Design review of a minibinder against a Halanaerobiaceae outer membrane beta-barrel protein

The site on this outer membrane beta-barrel protein from Halanaerobiaceae mixes hydrophobic side chains with many acidic ones, across strands, loops and a short helix. A binder has to cover the greasy surface without stranding the carboxylates beside it, which need water or a polar partner. All structures and binding outcomes here come from computation, and none is measured.

Target sequence: MSVSALAPFNVKVGMDFSGEFTFEEEPVSISADIKNGFTIAGEYVVPYSDEIDFGIGLAYQFARSFDEVGANEDATFSFVPIYGVAKYNIEQFYVLGQLGYNMFNTSEEFTGDLKTEGGLYYGVGGGIKIAENIFAEILYSANNGKLTDDVDELKVNNSQISAMVGFSF

Starting binder, 85 residues: EREALEKELEEIIEEFPEEDQEVARDLLRFAKKSKSKKLFDVVFQAGFSNILKSALDDPDYPAEYAKIRPTLERFYKVLERLFDA

Predicted starting complex, target first:
Amino acid sequence: MSVSALAPFNVKVGMDFSGEFTFEEEPVSISADIKNGFTIAGEYVVPYSDEIDFGIGLAYQFARSFDEVGANEDATFSFVPIYGVAKYNIEQFYVLGQLGYNMFNTSEEFTGDLKTEGGLYYGVGGGIKIAENIFAEILYSANNGKLTDDVDELKVNNSQISAMVGFSF
Amino acid sequence: EREALEKELEEIIEEFPEEDQEVARDLLRFAKKSKSKKLFDVVFQAGFSNILKSALDDPDYPAEYAKIRPTLERFYKVLERLFDA
Repeated sequence: MSVSALAPFNVKVGMDFSGEFTFEEEPVSISADIKNGFTIAGEYVVPYSDEIDFGIGLAYQFARSFDEVGANEDATFSFVPIYGVAKYNIEQFYVLGQLGYNMFNTSEEFTGDLKTEGGLYYGVGGGIKIAENIFAEILYSANNGKLTDDVDELKVNNSQISAMVGFSF
Repeated sequence: EREALEKELEEIIEEFPEEDQEVARDLLRFAKKSKSKKLFDVVFQAGFSNILKSALDDPDYPAEYAKIRPTLERFYKVLERLFDA
């Protein structure tokens, strides 16, 4: 009998690195490196079976700029993914997948009066339970979106690796 | 005329350091397909950062930046004319 043995709510915080921002207009694509960033996420995750947990999550990937000398540091972008998460547990380790949608936001200094559209979000990763209520995780994630105006549109993709620490309660 | 501008841009690309020429060619290809100067300017800023990073890897950065800046300014100005043509 376990009335309060599990803590389904998680908060995760982490650093984002190896980030890349790609502009695509087939067959041409142009990629740029981006500065390291910071992410916070909240999840609600419940057991489905002995090995599998399912949940939902919401993340805020804080504003970042392009990694260049003399760059306008106010030219920034951020993403807010909302996603489903599945975890496969192997003792203290787990692997996970995330699938959802992101809200794509930019500063005026980056895109002016262009409109932004979010799109597909996905992530894959793994982690380890350090203690009953503490875990560490490495996540690869990608956000798809668009920039548009009245005459054209431009597809964008942002990807990164995140090292995260999480707390259950 | 559009063809003359494209030829001029290709000649300017050859003036960039070899490691930067691929980015410059991608920017030209993007400019030729794009209908929106606003969208192109966003992309150019990202490509410009890659060109500047190449200059930063040089121990003589201030002198090397000064060498490529006039070429980069010419490149952008001719690209602007391509959009208006």

At the start, the binder's second helix lies against target E25, V28 and I30. Its third helix runs from target L114 and L154 past F23 to E68 and V69, and the loop between the two helices meets target D149 and D152. Each variant is compared with the parent, the best design so far.

1. D26→N, in the binder's second helix, is predicted to be tolerated, with no real gain. The neutral amide still rests against target I30 and also reaches V28, suggesting that the charge is dispensable. Binder S49 loses its hydrogen bonds to target E68 without an evident net cost. The parent stays.

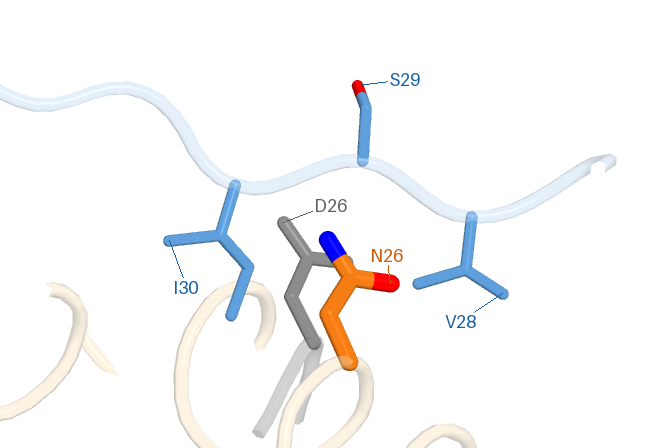
D26→N beside target V28, S29 and I30, with the old side chain gray, the new one orange and target residues blue. Each close-up shows one of several predicted models, with close polar atoms joined by dashes; the text counts only contacts that most of the models share.

2. Combining D26→N with V42→T and A46→G in the third helix gives a predicted loss, and the parent stands. Binder N26 adds a hydrogen bond to the backbone of target S29, but T42 loses target T111 and G46 only grazes F23. Since D26→N is tolerated alone, the likelier cause is thinner hydrophobic cover on target F23 and its neighbours, from either or both of the other changes.

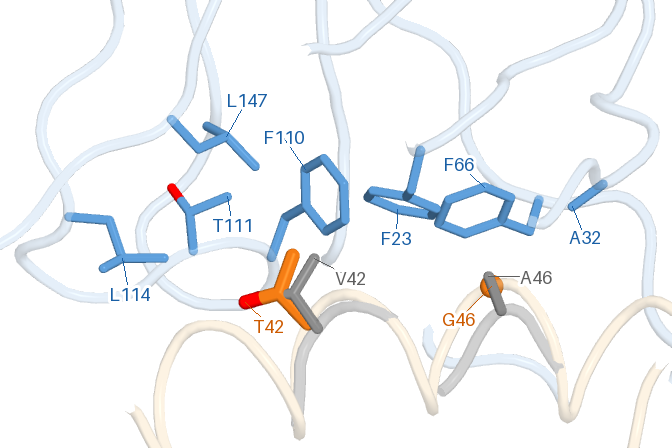
V42→T and A46→G with target F23, F66, F110 and T111.

3. F30→W, K38→Y and Y61→Q together are predicted to be severely damaging and are dropped. No reliable pose emerges. In the parent, binder F30 lies against target E25, V28 and L154, K38 pairs with target D113, and Y61 touches target V69. A bulkier ring or a lost salt bridge could be responsible, but the changes cannot be separated.

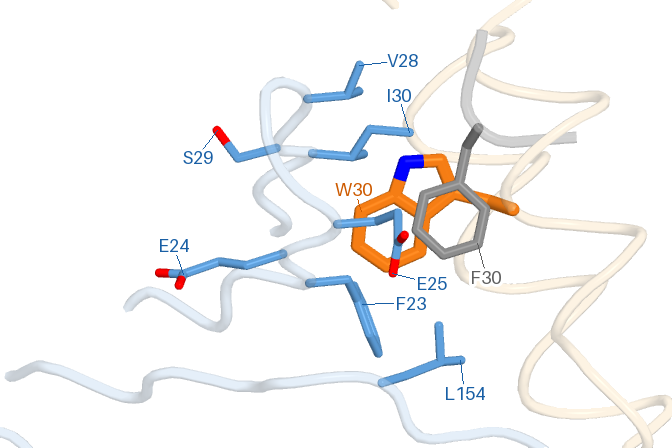
F30→W with target F23, E25, V28, I30 and L154.

4. With D26→M alone, the design is predicted to bind worse, so aspartate stays. Methionine touches target V28 and I30, as the tolerated asparagine does, and the contacts do not explain the difference. Binder position 26 may prefer a short polar side chain despite its hydrophobic neighbours.

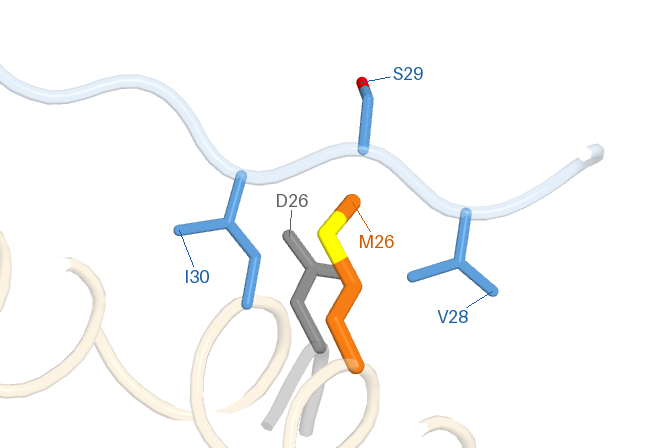
D26→M beside target V28, S29 and I30.

5. D57→P leaves predicted binding essentially level and is not adopted. Neither residue makes lasting contact with the target, and only small shifts appear elsewhere. Proline usually disrupts helices, but this position near the end of the third helix seems able to accommodate it.

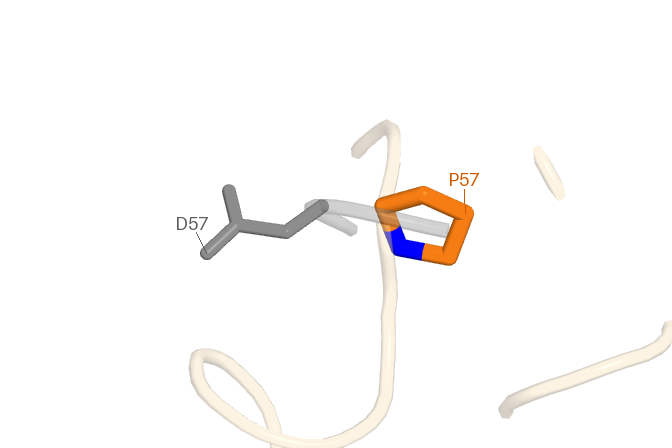
D57→P, with no target residue near enough to draw.

6. A predicted loss follows from K35→Y and S36→Q in the loop together with L56→Y in the third helix. Binder Y35 still touches target D152 but lacks the backbone hydrogen bond that K35 makes. Q36 gives up serine's hydrogen bond to target D149, and Y56 loses its hold on target V69. Larger side chains may unseat the loop, though no single change can be blamed. The parent is retained.

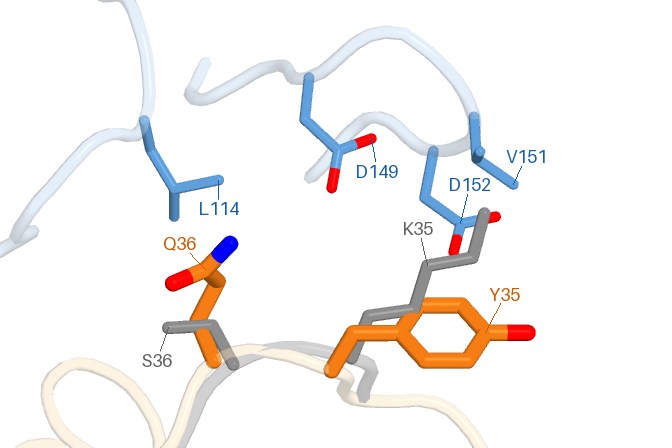
S36→Q and K35→Y near target D149 and D152, with the old binder laid onto the new pose.

7. L56→Q is predicted to be tolerated and does not displace the parent. Glutamine keeps leucine's contact with target V69, so this edge of the interface apparently does not require a hydrophobic residue.

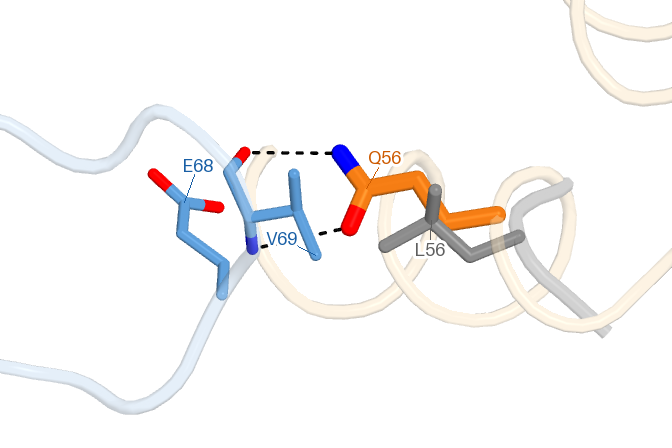
L56→Q beside target E68 and V69.

8. Predicted binding hardly moves with R29→Q, in the second helix, and the parent stays. Arginine lies against target V28, whereas glutamine only brushes it. Neither that contact nor the positive charge seems to contribute much.

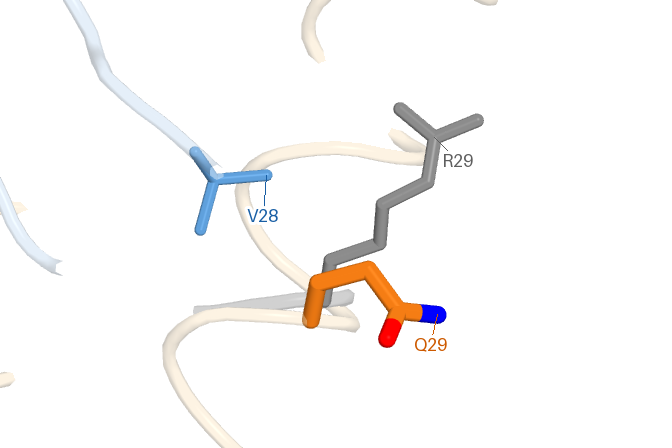
R29→Q beside target V28.

9. L27→P, F30→R and L39→R bring a large predicted loss and are discarded. The complex has no dependable pose. In the parent, binder L27 covers target I30, F30 reaches target V28 and L154, and L39 sits among target L114, L147 and L154. Proline could break the second helix, and the arginines would put charge against hydrocarbon. Any of these might be enough.

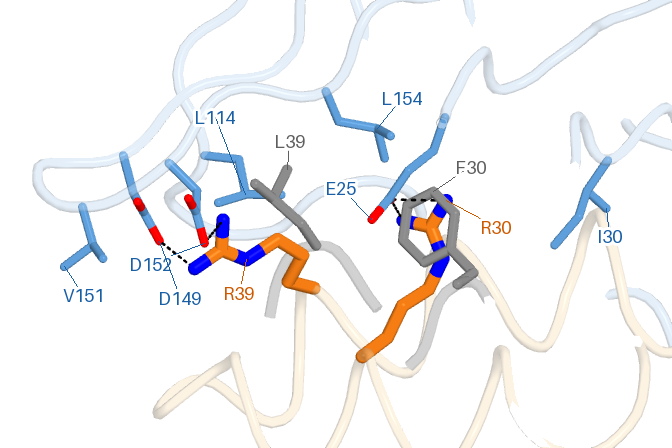
L39→R and F30→R with target E25, I30, L114, D152 and L154.

10. The variant with K33→R, V42→T and S49→A is predicted to bind worse and is set aside. Binder R33 gains a salt bridge to target E25 and keeps the hydrogen bond to the backbone of target E26. However, A49 no longer hydrogen-bonds to target E68, and T42 again loses target T111. Both variants containing V42→T fare worse, which casts suspicion on a hydroxyl beside target F23 and F110, although that change is never tested alone.

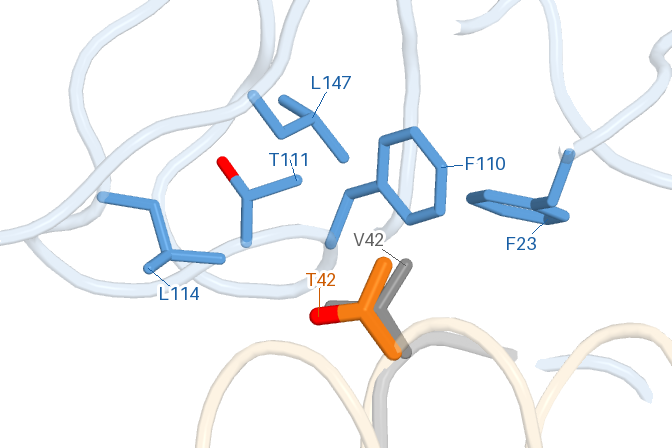
V42→T with target F23, F110, T111, L114 and L147.

11. L27→F, F30→S and K38→L are predicted to be heavily damaging, and the parent stands. No trustworthy pose is found. Serine is too small to cover target V28 and L154 as binder F30 does, leucine cannot pair with target D113, and a ring at position 27 may crowd target I30. Every variant that replaces F30 loses its pose, which suggests that this ring matters, but each carries other changes too.

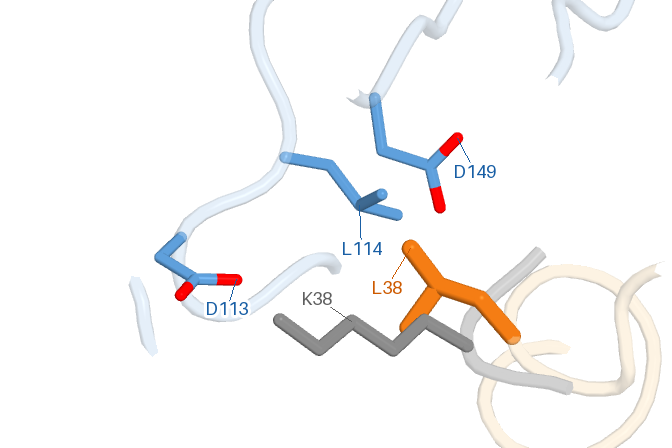
K38→L near target D113, L114 and D149, with the variant laid onto the earlier design's pose.

12. R29→E, S34→L and N50→A yield a predicted gain, and this variant becomes the parent. Binder E29 keeps the contact with target V28. L34, in the loop, lightly touches target E153 and L154 in addition to serine's neighbours, E25 and D152. A50 gives up a hydrogen bond to the backbone of target S31. Elsewhere, binder F30 extends to target E24 and S29, and V43 shifts from target I30 to L154. Similar shifts occur in variants with no gain, so the contacts offer no clear explanation and the credit stays with the set.

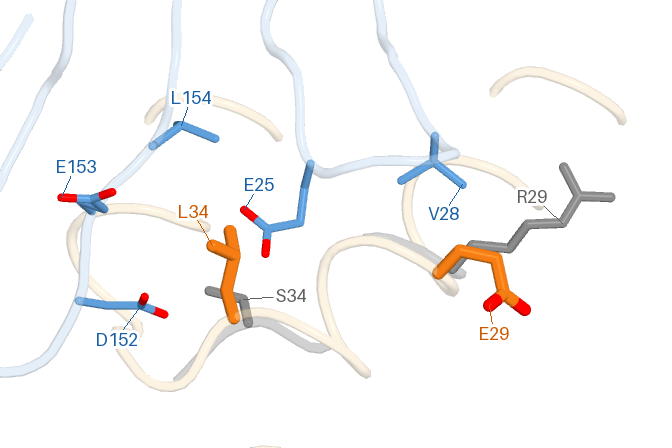
S34→L and R29→E with target E25, V28, D152, E153 and L154.

13. F48→R, in the third helix, is predicted to be strongly advantageous and is carried into the new parent. Phenylalanine makes no lasting target contact, whereas arginine forms a salt bridge with target E68. Binder Q45 also gains a hydrogen bond to the backbone of target F110, and V42 reaches target L147. The likely reason for the gain is that an unengaged ring gives way to a partner for a loop carboxylate, perhaps helping the whole helix settle.

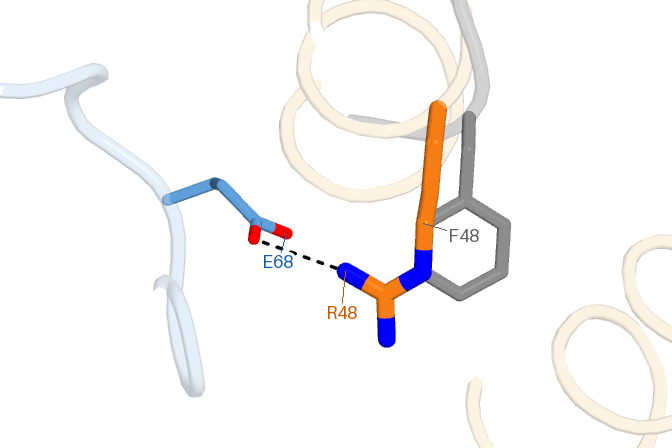
F48→R beside target E68.

14. Taken together, S36→D, L39→F and R48→K are predicted to be tolerated, with no advantage over the parent, which stays. Binder D36 loses serine's hydrogen bonds and puts a negative charge near target D149, while K48 does not maintain the salt bridge to target E68. F39 keeps leucine's contacts and adds target T148 and D149. The broader packing may offset the polar losses, but no variant isolates these effects.

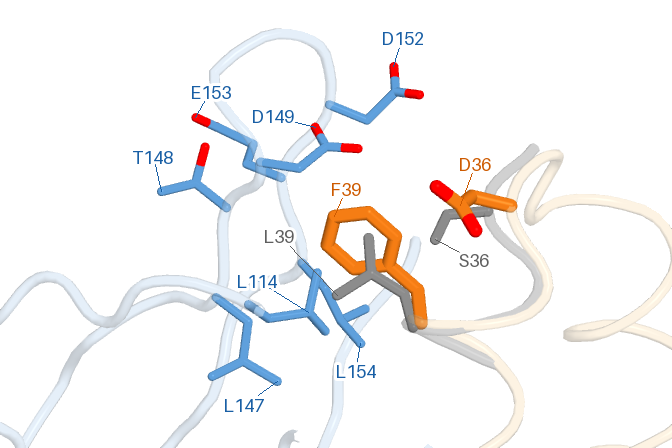
L39→F and S36→D with target L114, L147, T148, D149, D152 and L154.

15. P17→V makes no appreciable difference to predicted binding and is not kept. Neither residue at this binder loop position engages the target, which fits the neutral result.

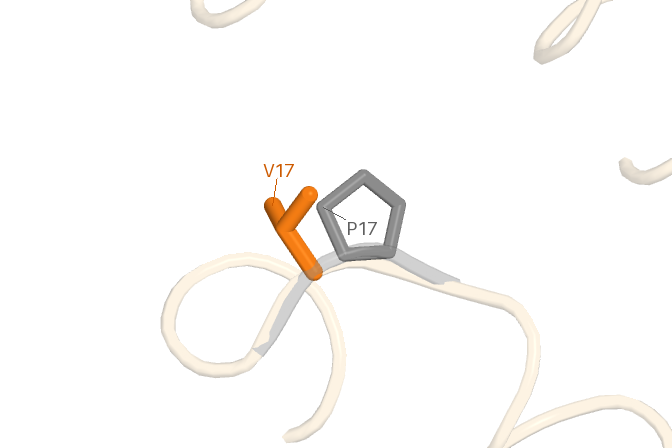
P17→V, with no target residue close enough to show.

The best design overall is variant 13, which carries R29→E, S34→L, F48→R and N50→A and is predicted to bind far better than the start, with a confidently modelled interface.

Final sequence: EREALEKELEEIIEEFPEEDQEVARDLLEFAKKLKSKKLFDVVFQAGRSAILKSALDDPDYPAEYAKIRPTLERFYKVLERLFDA

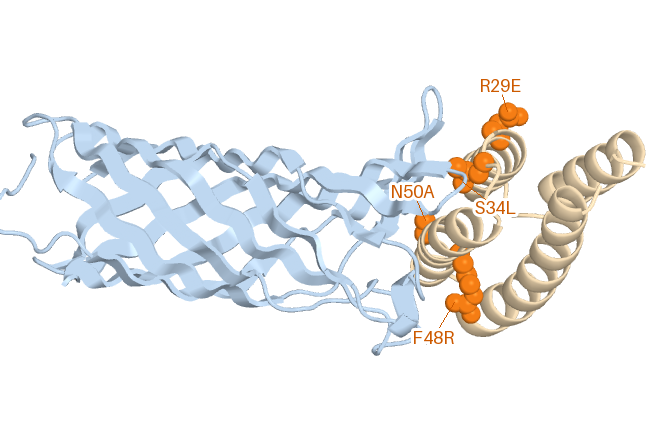
The whole final complex, with the target pale blue, the binder pale orange and side chains that differ from the start as orange spheres.

For this target, the predictions favor a hydrophobic centre bordered by well-placed polar groups. Binder F30 spreads over target F23, V28, I30 and L154, with L27 beside it on I30. Position 39 suits a large hydrophobic side chain among target L114, L147 and L154: leucine, or possibly phenylalanine. Binder V42, V43 and A46 supply compact nonpolar cover for target F23 and its surroundings.

At the acidic rim, the clearest predicted gain comes from arginine at binder position 48, facing target E68. The final model also pairs binder K38 with target D113 and K53 with target D33 and D67, while the small hydroxyl of binder S36 bonds to target D149. Extra positive charge is not needed everywhere, since position 29 accepts glutamine or glutamate. Positions 17, 56 and 57 also allow some variation.

The predictions argue against methionine at binder position 26. More tentatively, because the evidence comes from combined changes, they disfavor replacing F30, putting proline at 27 or charge at 39, making 42 polar, shrinking 46 to glycine and adding bulk at 35 and 36.